Design review of an antibody Fv against a helix-turn-helix transcriptional regulator

The target is a helix-turn-helix transcriptional regulator from Eubacteriales, or possibly one domain of it: MFSKTIFGERIKELRKSHSLTQQDVAAHLHLTRTQVSDMENGKSTTSIERLYMLTLYFDVSADYLLGLSDEPKRR

The starting Fv, numbered sequentially along each chain: VH: QVQLVQSGAELKKPGASVKLSCKASGYTFTLGNISWVKQATGQGLEWIGEIMPVFDSAYYNEKFKGRATLTADKSTSTAYMELRSLRSEDSAVYFCARREIGPRDSIWGTGTTVTVSS VL: DIQMTQSPSSLSASVGDRVTITCKASDHIDAVVAWYQQKPGQAPRLLISGNFKLHTGVPSRFSGSGTGKDYTLTISSLQPEDFATYYCQQHYLMPFTFGGGTKVEIK

The two are predicted to dock like this:
Amino acid sequence: MFSKTIFGERIKELRKSHSLTQQDVAAHLHLTRTQVSDMENGKSTTSIERLYMLTLYFDVSADYLLGLSDEPKRR
Amino acid sequence: QVQLVQSGAELKKPGASVKLSCKASGYTFTLGNISWVKQATGQGLEWIGEIMPVFDSAYYNEKFKGRATLTADKSTSTAYMELRSLRSEDSAVYFCARREIGPRDSIWGTGTTVTVSS
Amino acid sequence: DIQMTQSPSSLSASVGDRVTITCKASDHIDAVVAWYQQKPGQAPRLLISGNFKLHTGVPSRFSGSGTGKDYTLTISSLQPEDFATYYCQQHYLMPFTFGGGTKVEIK
């Protein structure tokens, strides 16, 4: 089952581990800080396009972000 | 080794168009956004816009919207800026840059000089 | 749009001097500001990125500070190679606007 909470928590942890602000991520994804905050707090999801950018940006698998795997490594 | 290589100088007449190129090498082109920056002789830096190459999708400074078009060709790892209806105040050096974001370093091209004269 | 007002527009200083350059944003930018050095005929070089992070390879005499709308680049002990023009740029809200620049001349 897809969880907005797990999706958001994983993005927040990746952002913090890279010492980035919510606004840093927003600037890269061409989103607002509020949209990033809502995503991280499980209030919304994002587009497939932004999911793709997040996998490249953080070098993690889409399966990890979607909660289909606990292993972050991209294949 | 990571670099942005810009096209050569351009001499244009008022009313013409110019299309500048910015070829990326040494990194995966879709991983970074490309900004375009204008610097007229003896003047400061002015942000024109930024393209997301992964989607060929751009955001423009309103001052340039309607005259500037940013594109990206993923097959050649090249970003383009087209500026239409040139005027003398468009004479400048135009830089492309991949700005620093997260773990990726800032990278600037060496600039392309555009001269618009009657 | 967020305007960045940079001051002074130029200054002269001696080797060893402490130099400060300021940028005032027209709205709060949450320290999402970069500082660049540009020498004649060259592209800008990043010195300080967001949250005053010193860019790799930049000497520690360069530092950034500020909060809200008011931001400062400091050169703690000016060296001969530091004569250049300096720019701030906010990355908070597109368009990502630059300050007007500060030309630093060595006496």

All structures and binding changes here are computational predictions, not measurements.

The first design, heavy-chain I101K, is predicted to leave the Fv less able to bind the target. It swaps a branched hydrocarbon in CDR-H3 for a flexible, positively charged side chain. Neither version can be placed reliably on the target, so no contact explains the drop. The starting Fv remains the parent.

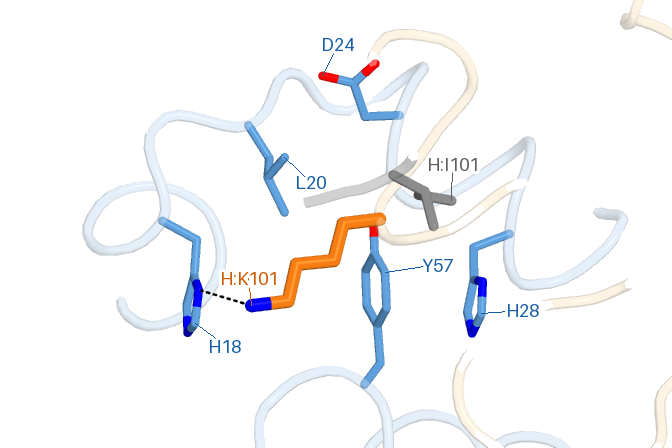
Heavy-chain I101K, with the old side chain in gray, the new one in orange, and target His18, Leu20, Asp24, His28 and Tyr57 in blue. These views use one predicted model apiece and draw its polar contacts as dashes; only those that persist from model to model count as bonds in the text.

Light-chain Y92R is modelled as a probable impairment. An aromatic residue in CDR-L3 becomes a cationic one, but the binding mode is uncertain both before and after, which leaves the cause open. The parent is unchanged.

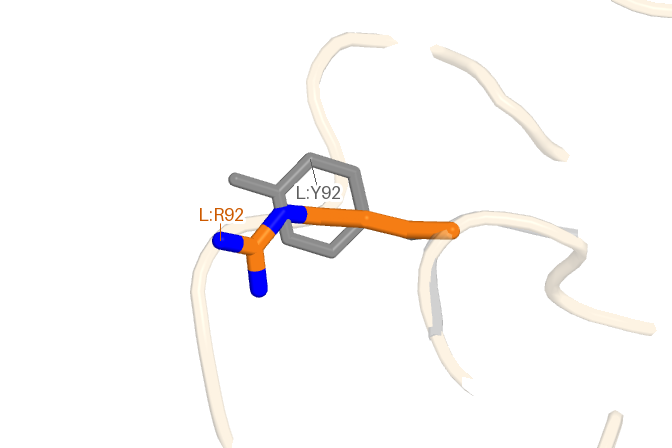
Light-chain Y92R, with the old binder laid onto the new pose and no target residue close enough to draw.

Light-chain F96W is evaluated next, and the computed call is favorable. The Fv now takes up a credible position on the target, with Trp96 of CDR-L3 resting against target Ala27. The broader indole may cover this small helical residue better than a phenyl ring can. This design becomes the parent.

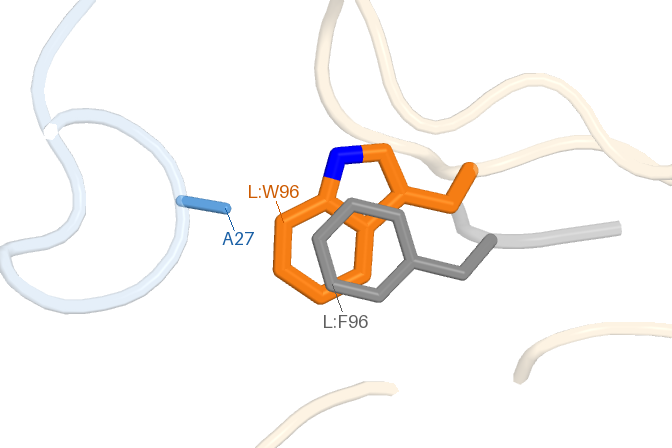
Light-chain F96W beside target Ala27.

With light-chain Y92R on this new background, predicted binding deteriorates sharply versus the parent. Tyr92 only grazes target Gln23, yet with arginine there the complex has no dependable arrangement. So slight a contact does not explain so large a loss. The mutation is not kept.

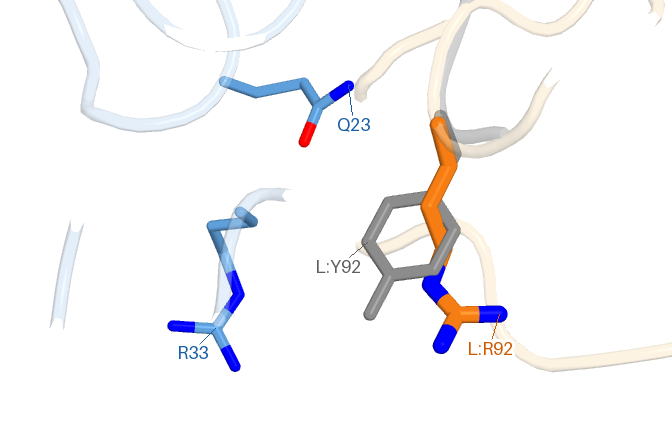
Light-chain Y92R laid onto the parent's pose, with target Gln23 and Arg33.

The heavy-chain F55W variant is expected to be far less able to bind the target. In the parent, Phe55 of CDR-H2 lies against target Glu49, Tyr52 and Met53, along one face of a helix. With tryptophan the binding mode becomes uncertain, suggesting that this patch cannot accommodate a larger ring system. The parent stands.

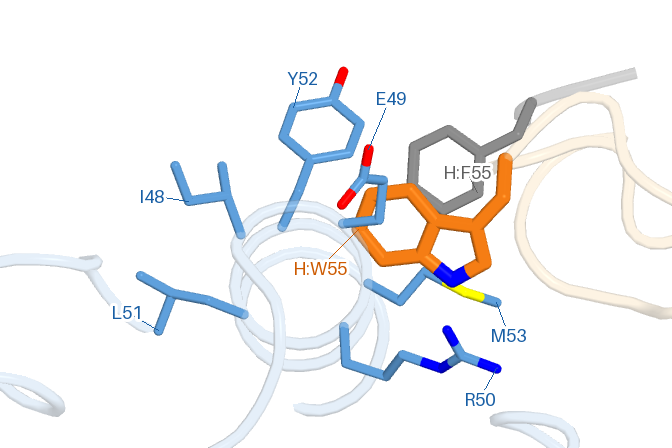
Heavy-chain F55W laid onto the parent's pose, with target Ile48, Glu49, Arg50, Leu51, Tyr52 and Met53.

Heavy-chain L31D and E50D with light-chain Y92F are computed to be a probable impairment. In the parent, heavy-chain Leu31 leans on target Leu56, heavy-chain Glu50 sits against and hydrogen-bonds to target His30, and light-chain Tyr92 brushes target Gln23. The variant has no reliable placement. A charge beside a leucine, or an acid too short to reach the histidine, could be responsible, but the effects cannot be separated. None is carried forward.

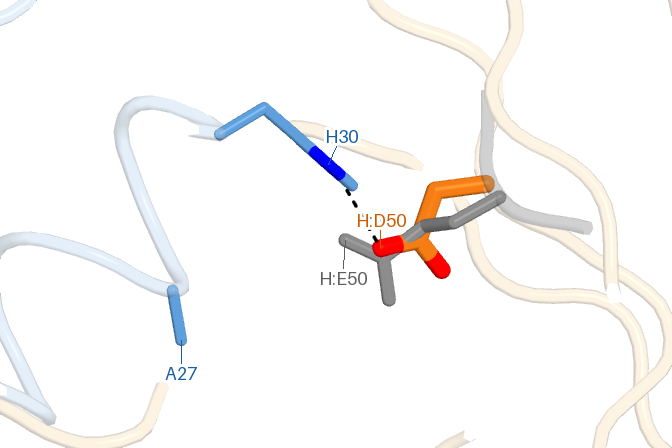
Heavy-chain E50D with target Ala27 and His30.

Heavy-chain N33Y, E50N and Y59T are evaluated together, and the predicted effect is strongly unfavorable. In the parent's heavy chain, Asn33 hydrogen-bonds to the backbone of target His28, Glu50 bonds to target His30, and Tyr59 just reaches that same histidine. No convincing complex emerges after the changes. Disturbing both hydrogen bonds at once is a plausible cause, though no single mutation can be blamed. The design is set aside.

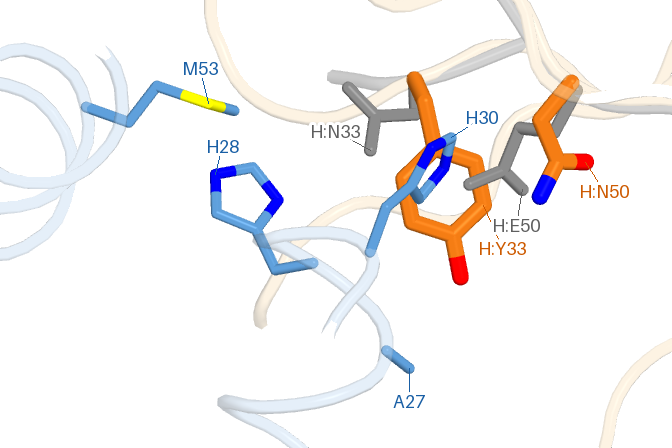
Heavy-chain N33Y and E50N laid onto the parent's pose, with target Ala27, His28, His30 and Met53.

With heavy-chain G102L, modelled binding falls far below the parent's. Gly102 of CDR-H3 makes only glancing contact with target Leu20, and the leucine variant loses its defined position on the target. A branched, nonpolar side chain may sit awkwardly at this point in the loop, although the contacts do not establish that. The parent is retained.

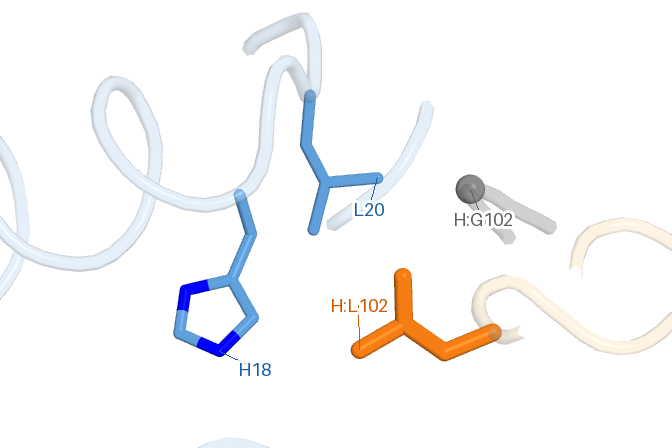
Heavy-chain G102L laid onto the parent's pose, with target His18 and Leu20.

Heavy-chain R99K is predicted to leave the Fv much less able to bind. Arg99 of CDR-H3 scarcely meets target Ala27, and lysine preserves its charge, yet the variant cannot be placed with confidence. Target contacts do not account for this. The guanidinium group may help hold the loop in shape in a way that an amine cannot. Arg99 stays.

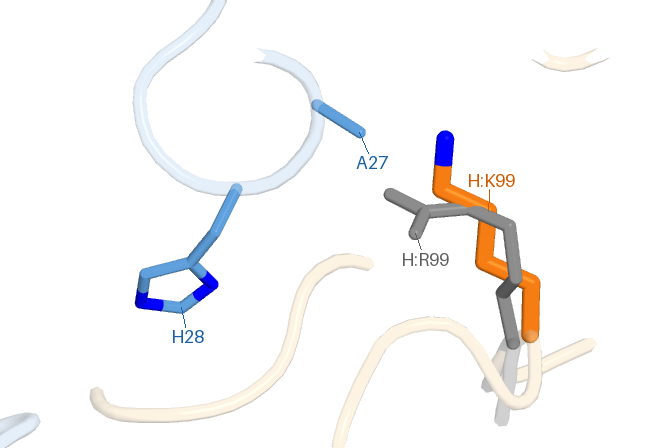
Heavy-chain R99K laid onto the parent's pose, with target Ala27 and His28.

For heavy-chain F55Y, the prediction is a probable impairment. The fit of Phe55 against target Glu49, Tyr52 and Met53 gives way to an uncertain binding mode. Tyrosine adds only a hydroxyl, but like tryptophan it makes the side chain larger and more polar, which this patch appears to disfavor. The mutation is dropped.

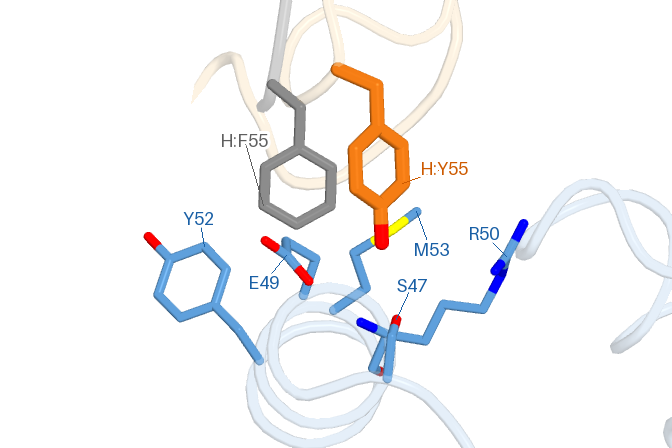
Heavy-chain F55Y with target Ser47, Glu49, Arg50, Tyr52 and Met53.

Heavy-chain N33L is evaluated with light-chain V32E and Y92H, and the computed call is unfavorable. Leucine cannot make the side-chain hydrogen bond that heavy-chain Asn33 offers the backbone of target His28. In the light chain, Val32 rests on target Gln23 and Tyr92 skims it, and both become more polar. The variant has no trustworthy placement, and each mutation's share of the loss is unknown. All three are discarded.

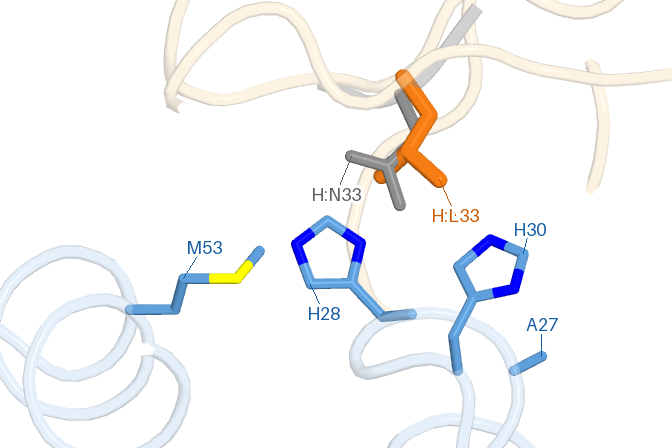
Heavy-chain N33L with target Ala27, His28, His30 and Met53.

With heavy-chain F55L, predicted binding improves greatly over the parent. Leu55 keeps the contacts with target Glu49 and Met53 but gives up target Tyr52, while heavy-chain Met52 loses its contact with target Leu29. Added contact therefore does not explain the gain. Given the tryptophan and tyrosine results, a reasonable inference is that a smaller aliphatic side chain lets CDR-H2 settle more comfortably against the helix. This design becomes the parent.

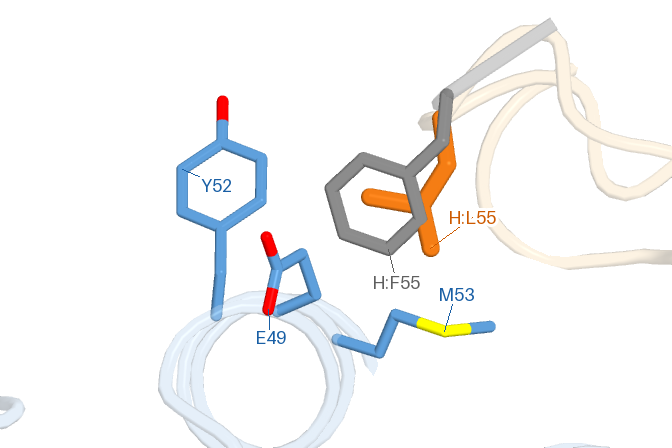
Heavy-chain F55L with target Glu49, Tyr52 and Met53.

The variant combining heavy-chain L31K, N33H and I101K is expected to be far less able to bind. Where Leu31 lies against target Leu56, Lys31 only brushes target His28, Leu56 and Asp59. Heavy-chain His33 preserves the hydrogen bond to the backbone of target His28 and also rests against that residue. Heavy-chain Ile101 sits on target Tyr57, whereas Lys101 finds no consistent partner. Losing this hydrophobic contact is a plausible cause, but the design does not isolate it. The parent stands.

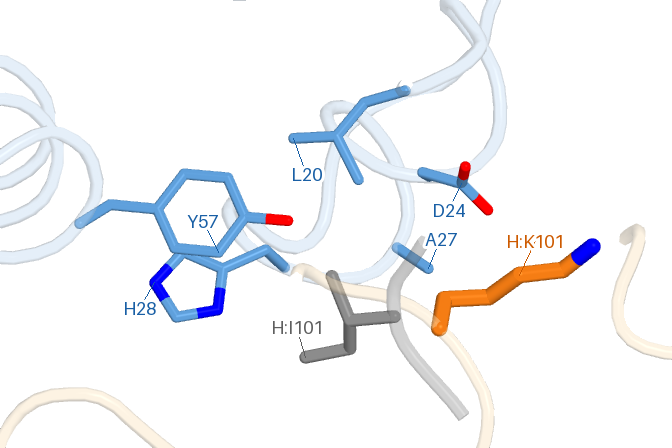
Heavy-chain I101K with target Leu20, Asp24, Ala27, His28 and Tyr57.

Heavy-chain Y59T and G102R with light-chain Y92R are modelled as a probable improvement. Heavy-chain Thr59 sits against target His30 and hydrogen-bonds to it, where tyrosine hardly made contact. Heavy-chain Gly102 only skims target Ser19, Leu20 and Asp24, but Arg102 lies along Leu20 and bonds to the backbone of target His18, roles that suit its long aliphatic stem and polar tip. Heavy-chain Ile101 also gains contact with target Val25. Light-chain Arg92, like the tyrosine before it, merely grazes target Gln23. The new contacts point to the heavy chain, but the credit cannot be divided, and all three mutations pass into the new parent.

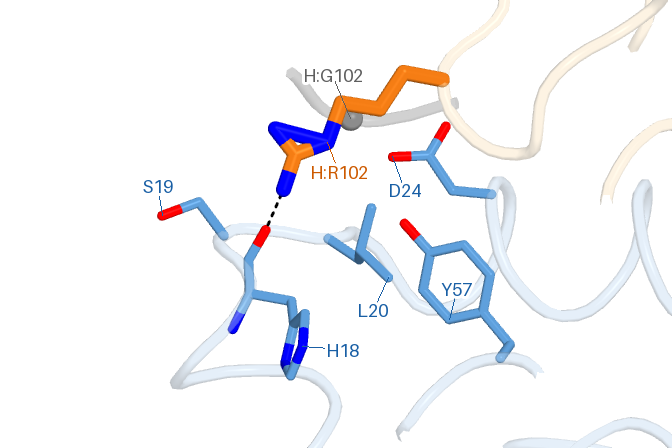
Heavy-chain G102R with target His18, Ser19, Leu20, Asp24 and Tyr57.

Heavy-chain T30I is evaluated alone, and the computed call is neutral. Thr30 of CDR-H1 has no lasting contact with the target, and Ile30 just reaches target Leu56, while heavy-chain Pro103 comes to rest on target Asp24. These additions seem too minor to matter, and the mutation is not adopted.

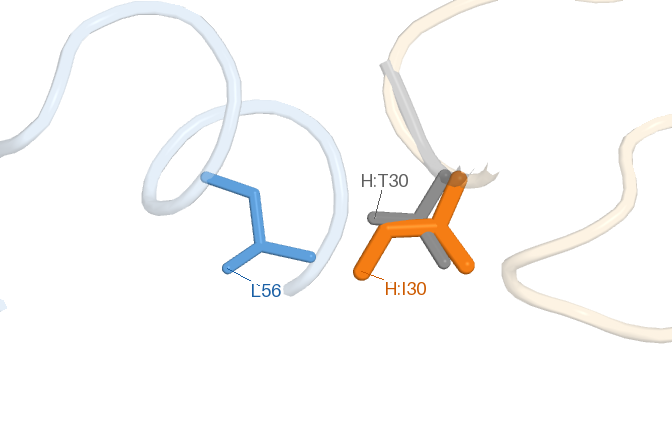
Heavy-chain T30I beside target Leu56.

With light-chain V32D, predicted binding deteriorates sharply versus the parent. Asp32 of CDR-L1 keeps valine's contact with target Gln23 and adds a salt bridge to target Arg33, and heavy-chain Met52 regains target Leu29. However, light-chain Arg92 now lies close to that same target arginine. Repulsion between the two, along with the cost of stripping water from the aspartate, may outweigh the salt bridge. Val32 stays.

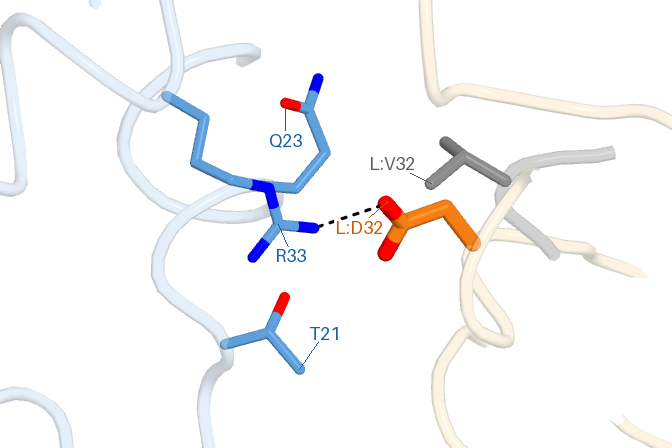
Light-chain V32D with target Thr21, Gln23 and Arg33.

Light-chain L93D is predicted to leave the Fv about as able to bind as before. Neither leucine nor aspartate at this CDR-L3 position makes persistent contact with the target, which probably explains why the new charge is tolerated. The parent is kept.

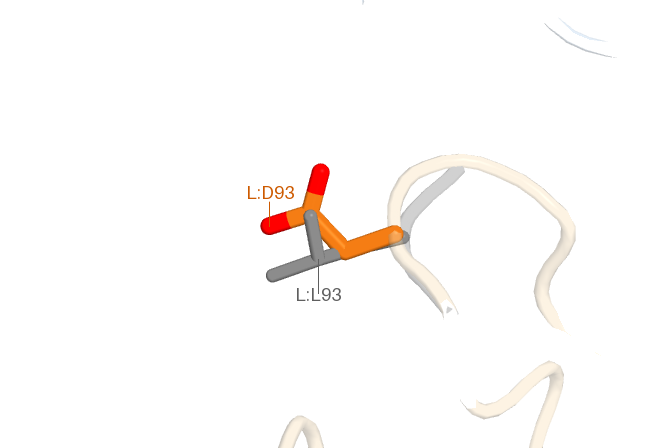
Light-chain L93D, with no target residue close enough to draw.

For heavy-chain L31K alone, the prediction is a probable wash. The snug contact of Leu31 with target Leu56 becomes a loose association with target His28, Leu56 and Tyr57. Meanwhile heavy-chain Arg102 gains a hydrogen bond to that tyrosine, which may compensate. Although the parent differs, this suggests that L31K was not the main liability when combined with heavy-chain N33H and I101K. It is not carried forward.

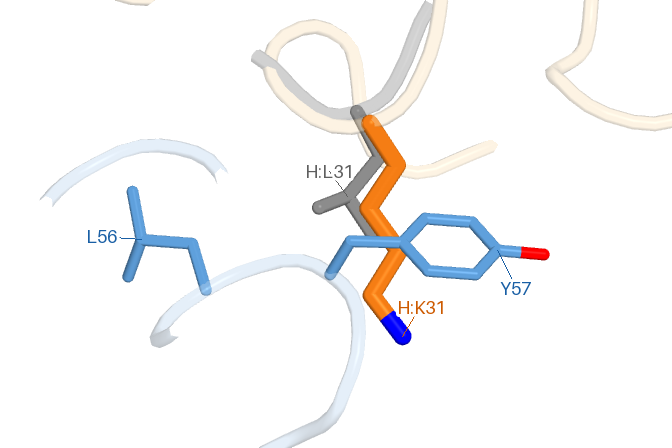
Heavy-chain L31K with target Leu56 and Tyr57.

The best design overall carries heavy-chain F55L, Y59T and G102R with light-chain Y92R and F96W. Its predicted binding is far better than that of the starting Fv, and its interface is modelled with moderate confidence.

Its sequence is: VH: QVQLVQSGAELKKPGASVKLSCKASGYTFTLGNISWVKQATGQGLEWIGEIMPVLDSATYNEKFKGRATLTADKSTSTAYMELRSLRSEDSAVYFCARREIRPRDSIWGTGTTVTVSS VL: DIQMTQSPSSLSASVGDRVTITCKASDHIDAVVAWYQQKPGQAPRLLISGNFKLHTGVPSRFSGSGTGKDYTLTISSLQPEDFATYYCQQHRLMPWTFGGGTKVEIK

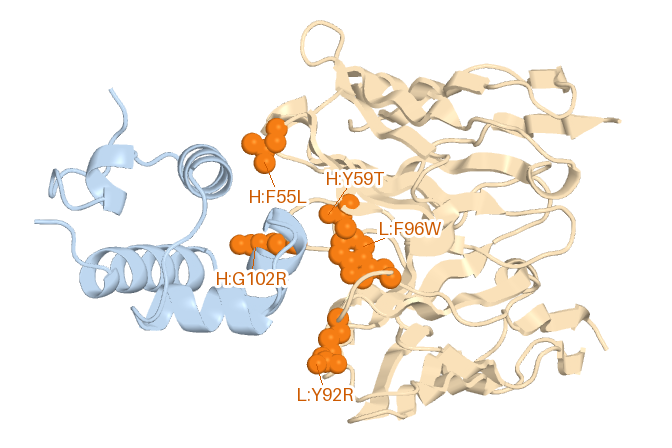
The whole final complex, with the target in pale blue, the binder in pale orange, and side chains that differ from the start as orange spheres.

For this target, the predictions favor hydrophobic side chains sized to its helical surfaces. The clearest cases are tryptophan at light-chain 96, over target Ala27, and leucine in preference to an aromatic residue at heavy-chain 55, against target Glu49 and Met53. Heavy-chain Met52 and Val54 also meet that methionine. Isoleucine is preferred to lysine at heavy-chain 101, where it lies among target Leu20, Val25, His28 and Tyr57. Target Gln23 is held by light-chain Val32 and by a hydrogen bond from the backbone of light-chain His91.

Around this packing, the favored design places hydrogen-bonding side chains at the target's histidines. Heavy-chain Glu50 and Thr59 engage target His30, with heavy-chain Met52 and light-chain Met94 alongside. Heavy-chain Asn33 and Arg102 reach the backbones of target His28 and His18, respectively. The support for these polar residues comes from combined mutations, so their individual value is less certain.

The predictions argue against tryptophan or tyrosine at heavy-chain 55, lysine at heavy-chain 99 or 101, leucine at heavy-chain 102, and aspartate at light-chain 32, even though it forms a salt bridge. Light-chain Arg92 deserves caution, since it is unfavorable both times it is introduced alone and survives only in combination. Heavy-chain 30 and 31 and light-chain 93 accept the single substitutions tried, with no predicted gain in binding.